# Recognition of a Plant Thioredoxin by a Helical Minibinder

A phenylalanine projecting from a helix marked the binding site on thioredoxin H2-like isoform X1 from Erigeron canadensis. Beside it lay a leucine and an isoleucine, forming a nonpolar patch flanked by loops bearing charged residues. Its partner was a three-helix minibinder of 77 residues. All structures and binding effects described here were predicted by computation, not established by experiment.

Target sequence: MGGWFSRPDDDEDDDQDYKRFHSVSGWQLHFNEFKESDQLMVVFFSARWSDSCFLIQSHFAALASKYPDVDFVKIDVDELKDVKREFNVQAMPTFVFIKRGEEKARIVGVKDDLEKEIKNHI

Starting binder sequence: MSIREIELLIYGLARIAKNLDEESRKEFEKRVKEIKELIKEAAKEHDHEHRHEELEELQEKLLKLASFLRRKLKKRQ

A model of the two together, with the target as the first chain:
């Protein structure tokens, strides 16, 4: 897990209503478990080097608190490169909207309304 | 991106900015003040095309503000 320098930032992320994974296997177990649910999953593909990801981070966290019946997940694309590749993510941020293991929508960048898209799928 | 979303993003950045040193926090607040003045101008704009241009400018300034904040937080590490 190279590239993690900010342990205090990781501790602050532990107080958030979204999930993070530090291994592909942990992500895969969660993804497969969630396939059996009718809940919306919102996957935020994030990169530490991206100003756009940094900008939208607090909004994503606030939405996770506002919609407790939605499964919010943050994926660090440099830590979990295989997951980035699996979803064919080419730009950050990318938000993938999933129900029962199937992608229903995708938002690339910061200009689209993230909350509106959530409402469309709940 | 709407004015409401821009305001929410500013508030999120401001919460993070509390961790900056005093000098950096003053610069952050100065840039926020500039952005808020542009929000007031955009809110008064009745021409939809002109308002879209103002919102695009606000988005660019918001990204620059985020870049500034992120760089300053890295220096504190």
């Amino acid at each position: 897990m190279g590239g993690w320098f900010s342990r205090p930032d990781d501790d602050e992320d532990d107080d958030q209503d979204y999930k993070r994974f530090h291994s592909v296997s942990g992500w895969q177990l969660h993804f497969n478990e969630f396939k059996e649910s009718d809940q919306l999953m919102v996957v935020f593909f994030s990169a530490r080097w991206s100003d756009s990801c940094f900008l939208i981070q607090s909004h994503f966290a606030a939405l996770a608190s506002k919609y407790p019946d939605v499964d919010f997940v943050k994926i660090d694309v440099d830590e979990l490169k295989d997951v980035k590749r699996e979803f064919n993510v080419q730009a950050m941020p990318t938000f993938v909207f999933i129900k029962r293991g199937e992608e229903k929508a995708r938002i690339v960048g910061v200009k689209d309304d993230l909350e509106k898209e959530i409402k469309n799928h709940i | 991106m709407s004015i409401r979303e821009i305001e929410l993003l500013i508030y999120g950045l401001a919460r993070i900015a509390k961790n900056l040193d005093e000098e950096s926090r003053k610069e952050f607040e100065k840039r926020v003040k500039e952005i808020k003045e542009l929000i007031k101008e955009a809110a008064k704009e009745h021409d939809h095309e002109h308002r879209h241009e103002e919102l695009e400018e606000l988005q660019e300034k918001l990204l620059k503000l985020a870049s500034f904040l992120r760089r300053k937080l890295k220096k504190r590490q």

Leu9, Leu13 and Ile16 of the binder's first helix covered the patch around target Phe54 and Leu55, joined by Leu62, Leu63, Ala66, Leu69 and Leu73 of its third helix. At one edge, binder Ser67 and Arg70 met target Asp51. At the other, binder Met1, Glu5 and Glu56 met the target loop running from Val110 to Asp113.

Each design was made from the current lead, the best binder up to that point, and compared with it. The starting sequence was the first lead.

## Design 1: L13N

Against the current lead, L13N was predicted to lose on binding. Binder Leu13 had rested on target Phe54 and Leu55, whereas asparagine made a hydrogen bond to the Leu55 backbone. That bond probably did not repay the loss of nonpolar contact. Elsewhere, binder Glu5 gained a hydrogen bond to the backbone of target Leu114, and the salt bridge between binder Glu56 and target Lys111 disappeared.

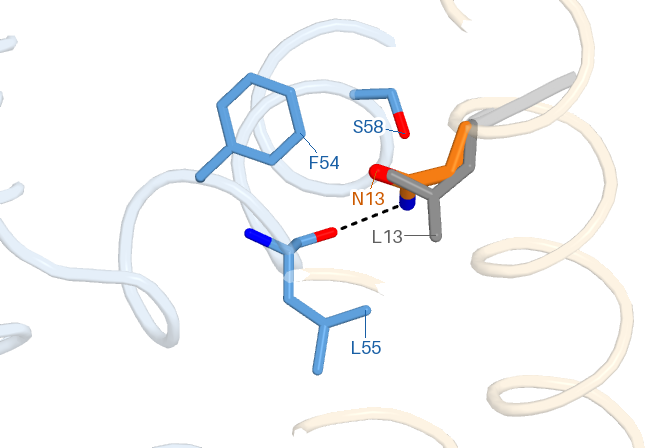
L13N beside target Phe54, Leu55 and Ser58, with the old side chain in gray, the new one in orange and target residues in blue. Dashes in these pictures mark polar contacts in a single prediction; the text follows the consensus of the predictions, so the two can differ.

## Design 2: M1I+G12S

With M1I+G12S in place, the modelled binder engaged the target far less well than the current lead. At the binder's N-terminus, isoleucine kept the backbone hydrogen bond to target Lys111, but leaned on that residue instead of Val110. Binder Ser12 only grazed target Ser58 and His59. The binder also lost its Glu56 salt bridge and the packing of Ser67 against target Asp51. Uncovering Val110 may have been costly, although neither substitution was tested alone.

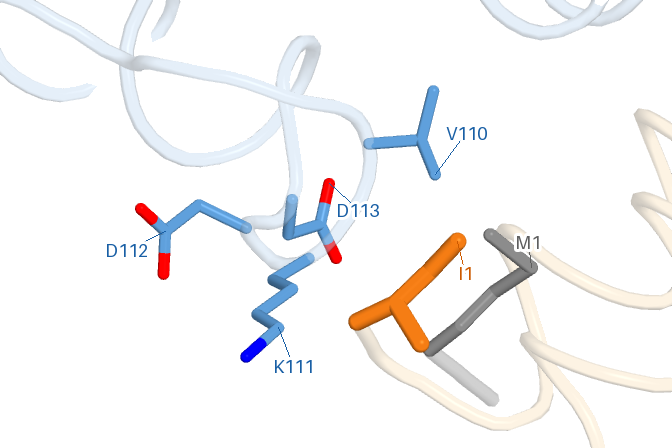
M1I beside target Val110, Lys111, Asp112 and Asp113.

## Design 3: L62S

The computed affinity of L62S came out behind that of the current lead. From the binder's third helix, serine still touched target Leu55, but a small hydroxyl-bearing side chain presumably covered it less well than leucine had. As with L13N, binder Glu5 gained a bond to the target Leu114 backbone and Glu56 lost its salt bridge.

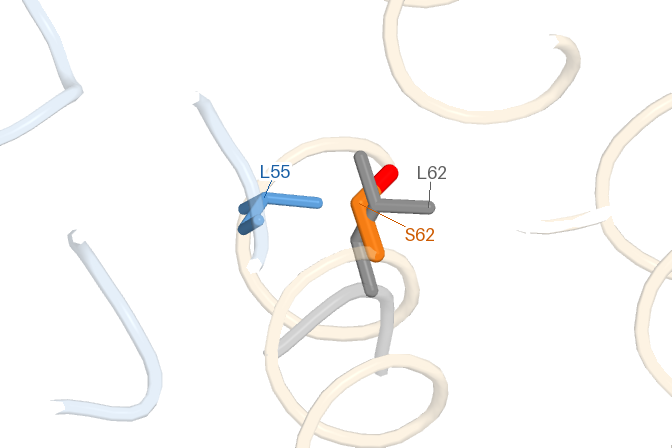
L62S beside target Leu55.

## Design 4: G12Q+S67K

With G12Q+S67K, predicted binding was weaker than for the current lead. Binder Gln12 lay against target Ser58, which glycine had hardly reached. Binder Lys67 stayed in contact with target Asp51, but lacked the serine's hydrogen bond and formed no salt bridge despite its complementary charge. In addition, binder Leu13 left target Phe54 and the Glu56 bridge opened. Either substitution could have been responsible.

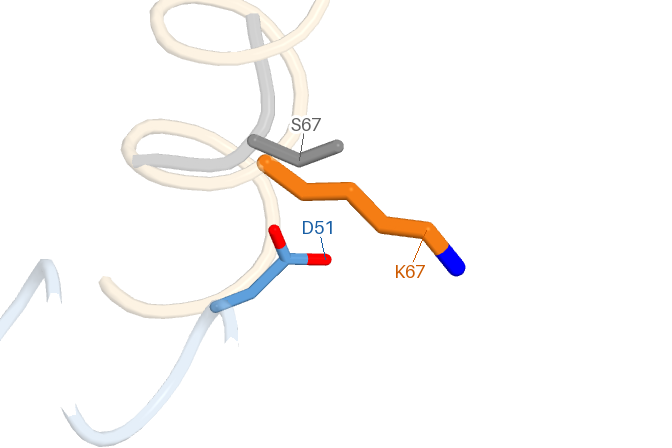
S67K beside target Asp51.

## Design 5: L13M+Q77A

Following L13M+Q77A, modelled binding was reduced. Binder Met13 retained target Leu55 but missed Phe54, while the C-terminal Ala77 gave up glutamine's faint contacts with target Phe5 and Ser6. The binder's Glu56 bridge and Ser67 packing were lost as well. Branched leucine may have spanned the patch better than flexible methionine, though the second substitution left this uncertain.

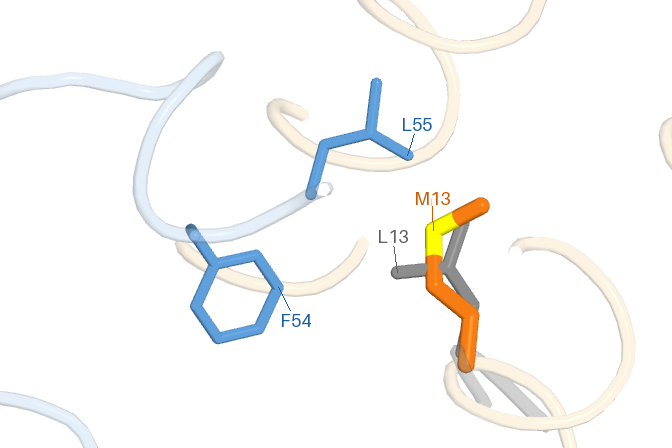
L13M beside target Phe54 and Leu55.

## Design 6: L13Y

For L13Y, predicted affinity decreased sharply relative to the current lead. The complex could not be modelled reliably, so the tyrosine's contacts were unknown. Binder Leu13 had sat directly against target Phe54 and Leu55, and a bulky ring plausibly did not fit there. Leucine had now outperformed a polar, a flexible and an aromatic replacement.

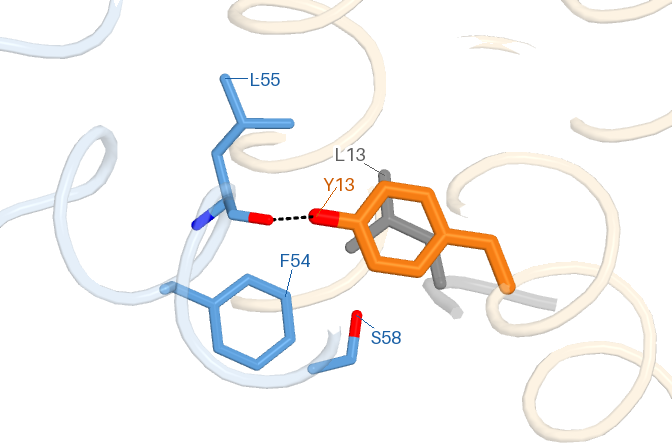
L13Y with target Phe54, Leu55 and Ser58.

## Design 7: Q59A+S67A

Q59A+S67A was predicted to tie with the current lead. In the binder's third helix, position 59 only brushed target Lys111, whether as glutamine or alanine. Binder Ala67 still met target Asp51 but could not donate the serine's hydrogen bond, suggesting that this bond added little over what water could offer. The substitutions were not retained.

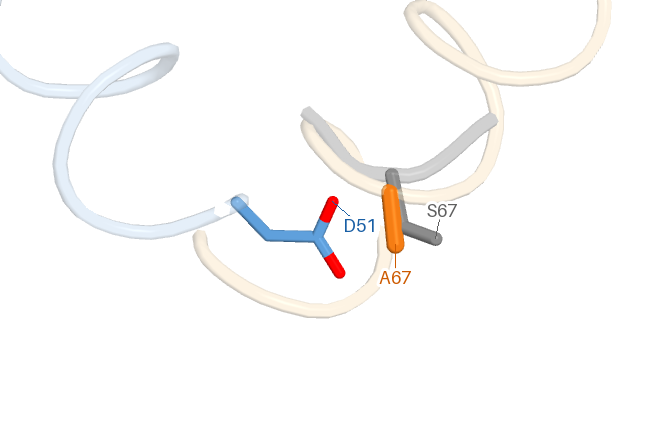
S67A beside target Asp51.

## Design 8: G12E

With G12E in place, the target was expected to be engaged less well than by the current lead. Glutamate extended from the binder's first helix to target Ser58, but neighboring binder Leu13 lost contact with target Leu55, and the Glu56 bridge broke. Both long side chains tried at position 12 had thus coincided with poorer Leu13 packing, perhaps because they crowded the helix away from the patch.

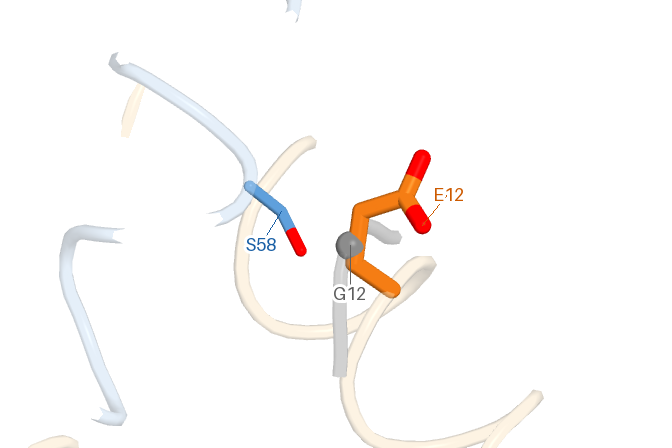
G12E beside target Ser58.

## Design 9: L9A

The modelled affinity of L9A fell far behind that of the current lead. Binder Leu9 had nestled among target Leu55, Ile56 and His59, whereas alanine scarcely reached Leu55 alone. Removing three carbons probably left a gap in the nonpolar interface. The binder also lost its Glu56 bridge, and new packing between its Arg70 and target Asp51 did not compensate.

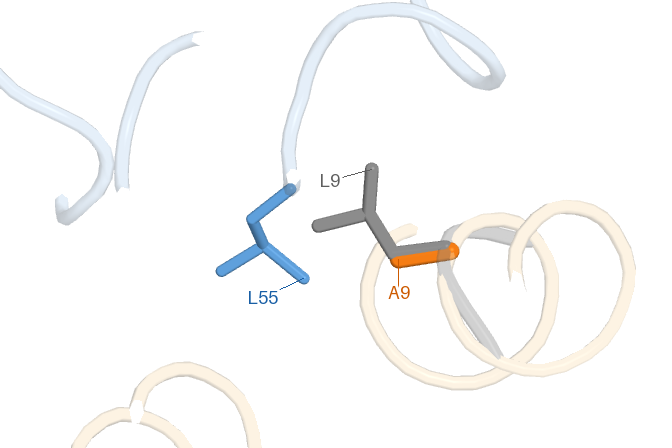
L9A beside target Leu55, with the old binder laid onto the new pose.

## Design 10: L9F

With L9F, computed binding was weaker than for the current lead, which remained the starting sequence. Binder Phe9 touched target Leu55, Ile56 and His59 just as leucine had, so the contacts did not explain the decline. Taken with L9A, the result suggested that this position needed nonpolar bulk, and that a branched chain suited it better than a flat ring.

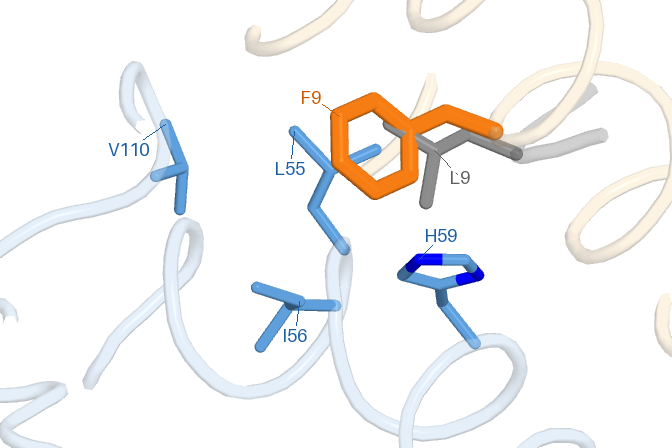
L9F among target Leu55, Ile56, His59 and Val110.

## Design 11: E5L

Following E5L, predicted binding was greatly enhanced, and this design became the current lead. Glu5, early in the binder's first helix, had pressed its negative charge close to that of target Asp113. Leucine instead lay against target Lys111 and Asp112, and binder Ser2 gained backbone and side-chain hydrogen bonds to Asp112. Relief of repulsion, together with this new fit against the loop, probably accounted for the gain.

The improvement came even though binder Met1 lost its backbone bond to target Lys111, binder Leu9 left target His59, and the Glu56 bridge opened. That bridge, missing from many weaker designs, therefore appeared dispensable.

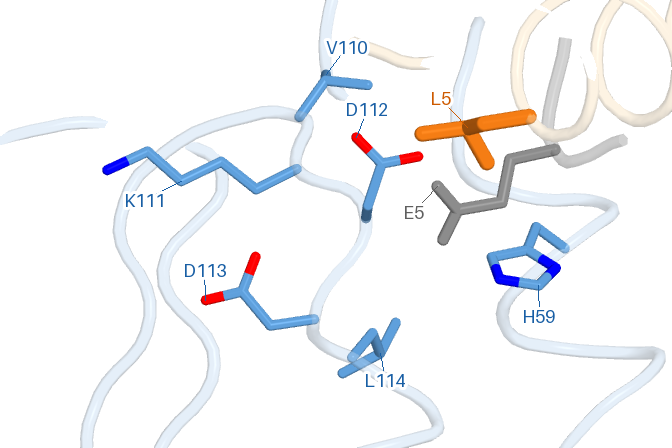
E5L with target His59 and the stretch from Val110 to Leu114.

## Design 12: L5R+I16L

For L5R+I16L, computed affinity decreased relative to the new lead. Binder Arg5 donated hydrogen bonds to the backbone of target Val110, Lys111 and Asp112 and touched Asp113, while binder Leu16 kept the contact with target Phe54. However, the binder shifted, losing its Ser2 bonds to target Asp112 and its Arg70 bond to the target Arg48 backbone. The new polar contacts seemingly did not offset this rearrangement, which could not be assigned to either substitution alone.

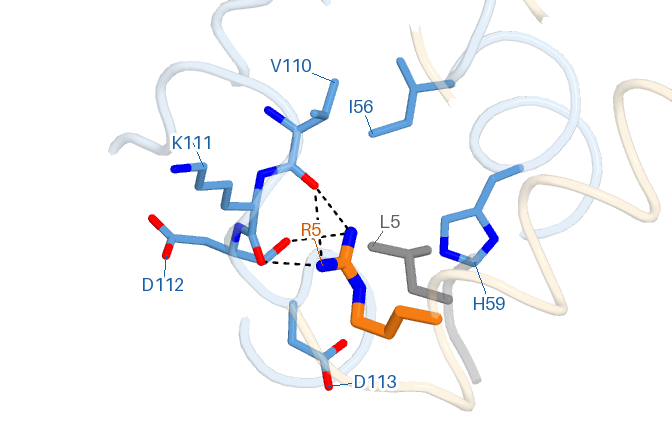
L5R with target Ile56, His59 and the stretch from Val110 to Asp113.

## Design 13: S67A

Against the current lead, S67A was expected to draw level on binding. Alanine removed the binder's hydrogen bond from this position to target Asp51 and left only a glancing contact. Tested alone, it supported the earlier inference that the hydroxyl contributed little. The lead kept its serine.

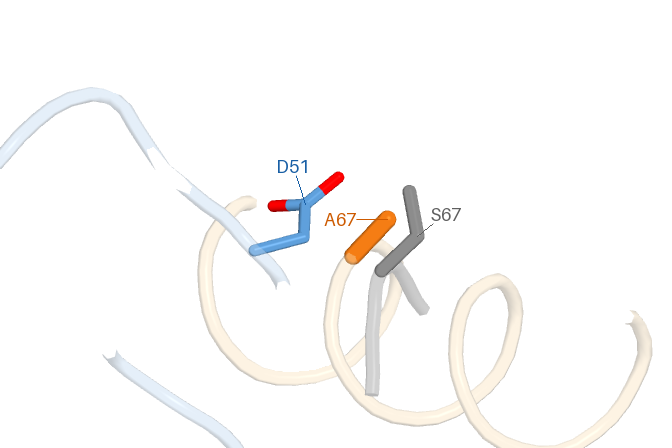
S67A beside target Asp51.

## Design 14: M1Y+L62R

With M1Y+L62R in place, predicted engagement of the target was far poorer than with the current lead. No dependable arrangement of the complex emerged. Binder Met1 had covered target Val110, and binder Leu62 had covered target Leu55. A charge against Leu55 would probably be costly, in keeping with L62S, but the N-terminal tyrosine could also have contributed.

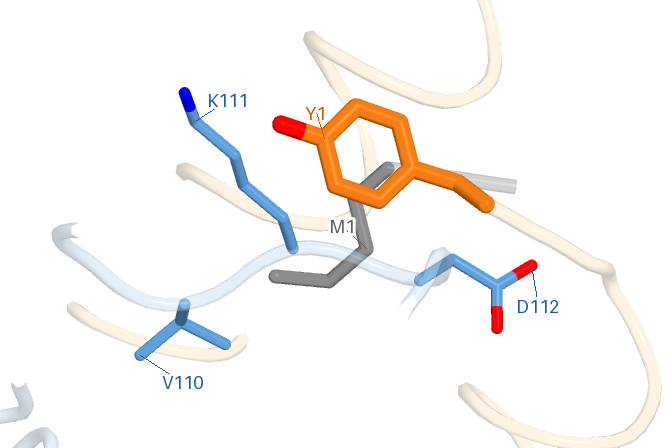
M1Y with target Val110, Lys111 and Asp112.

## Design 15: K40E+L73V

The computed affinity of K40E+L73V came out ahead, and both substitutions joined E5L in the current lead. Position 40, in the binder's second helix, made no lasting target contact as either lysine or glutamate. In the third helix, the shorter Val73 gave up leucine's contact with target Phe54. Binder Ser67 regained packing against target Asp51, while binder Leu63 withdrew from target Leu55.

These contacts did not explain the improvement. Altered overall charge or a subtle resettling of the third helix was possible, but neither substitution could be credited separately.

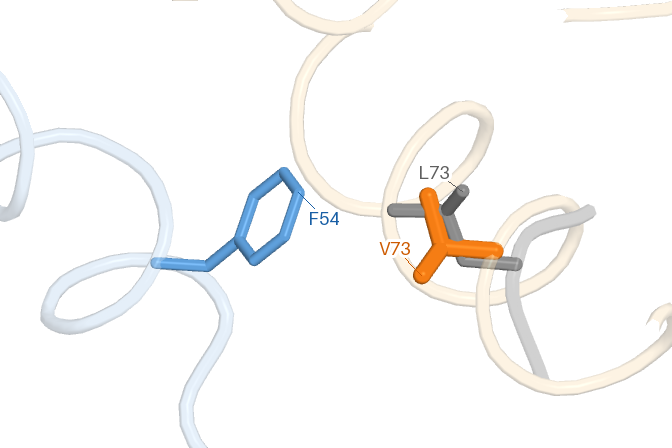
L73V with target Phe54.

## Design 16: I16K+R70K

With I16K+R70K, modelled binding was about the same as for the current lead, which was retained. Binder Lys16 stayed against target Phe54, presumably through its hydrocarbon stem, and added a salt bridge to target Asp14. Binder Lys70 preserved arginine's salt bridge to target Asp51 and its contacts with Trp49 and Phe54. It also packed against Asp51, and its backbone hydrogen-bond partner changed from target Trp49 to Arg48. Both lysines appeared able to combine nonpolar contact with charge pairing.

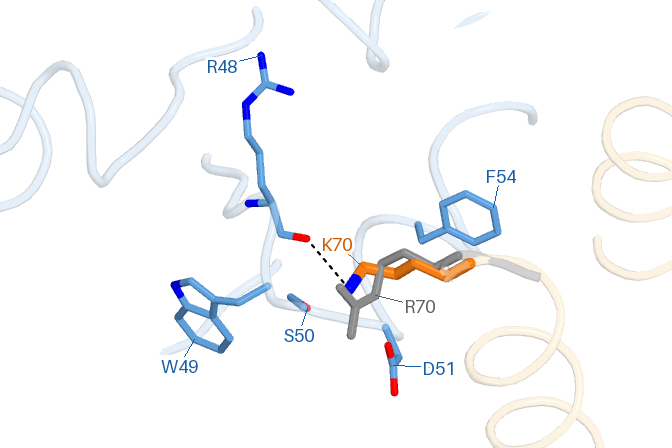
R70K among target Arg48, Trp49, Ser50, Asp51 and Phe54.

## Design 17: M1H+R70V

Following M1H+R70V, predicted binding was severely reduced. The binder could not be placed on the target with any certainty. Its Arg70 had paired with target Asp51, bonded to the Trp49 backbone and lain against Trp49 and Phe54, a combination beyond a short, uncharged valine. This was a plausible cause, although histidine simultaneously replaced the binder methionine that had covered target Val110.

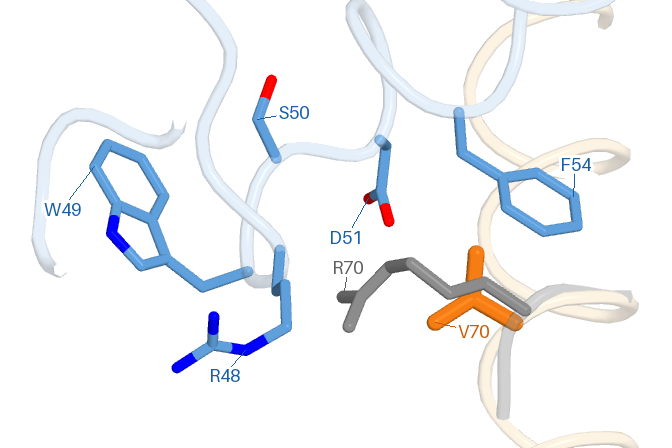
R70V with target Arg48, Trp49, Asp51 and Phe54, the variant laid onto the earlier design's pose.

## Design 18: R70K

For R70K alone, expected affinity matched that of the current lead. Binder Lys70 no longer rested on target Trp49 and bonded instead to the Arg48 backbone, but it kept the Asp51 salt bridge and packed against Asp51 and Phe54. Length and positive charge apparently mattered more than arginine's particular head group. Arginine remained in the lead.

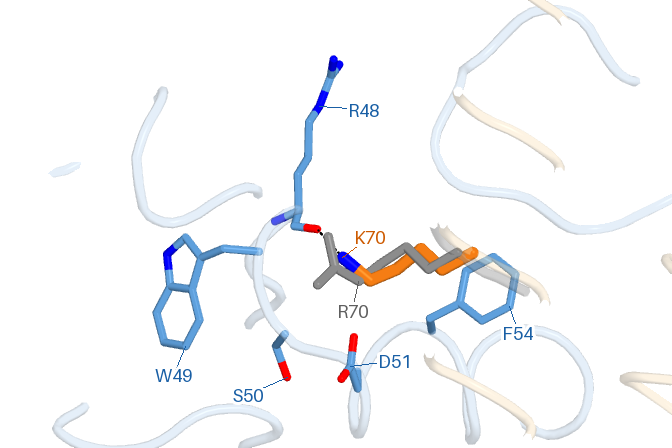
R70K beside target Arg48, Trp49, Ser50, Asp51 and Phe54.

## Design 19: R15E+R70K

R15E+R70K was predicted to tie with the current lead and was not adopted. Position 15 in the binder's first helix had no persistent target contact with either charge, and binder Lys70 behaved as it had alone. Reversing a charge outside the interface thus had no evident effect here.

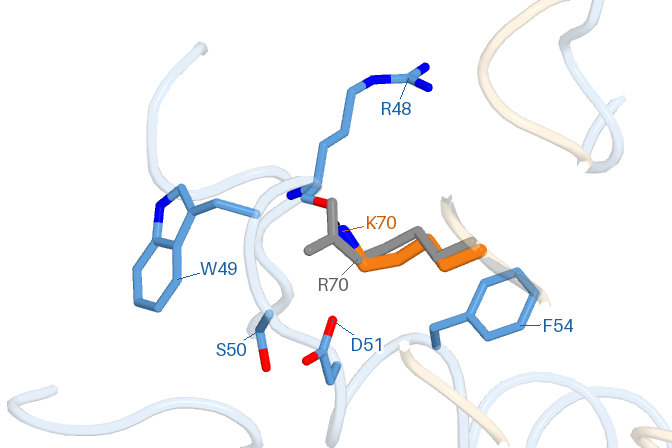
R70K with target Arg48, Trp49, Ser50, Asp51 and Phe54.

## The resulting binder: E5L+K40E+L73V

The best design carried E5L+K40E+L73V. It was predicted to bind far better than the starting sequence, and its interface was modelled with confidence.

Final binder sequence: MSIRLIELLIYGLARIAKNLDEESRKEFEKRVKEIKELIEEAAKEHDHEHRHEELEELQEKLLKLASFLRRKVKKRQ

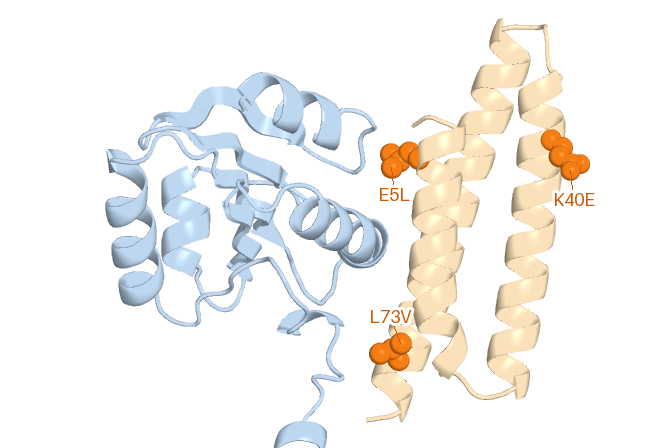
The final complex, with the target in pale blue, the binder in pale orange and side chains differing from the start as orange spheres.

## What the predictions favored

Over the target patch of Phe54, Leu55 and Ile56, the predictions favored leucine at binder positions 9, 13 and 62. The smaller, polar or aromatic replacements tried there all fared worse. Every design that replaced binder Gly12 or Met1 also declined, although Met1 was never changed alone.

Beside the target's acidic Asp112 and Asp113, the predictions strongly favored leucine over glutamate at binder position 5, accompanied by hydrogen bonds from binder Ser2. Opposite target Asp51, they favored a long, positive side chain at binder position 70, either arginine or lysine. The binder's Ser67 hydrogen bond and Glu56 salt bridge seemed optional, and K40E+L73V was supported only as a pair. The main things to avoid were negative charge against the acidic loop, added bulk at position 12, and polar contacts gained at the expense of close aliphatic packing.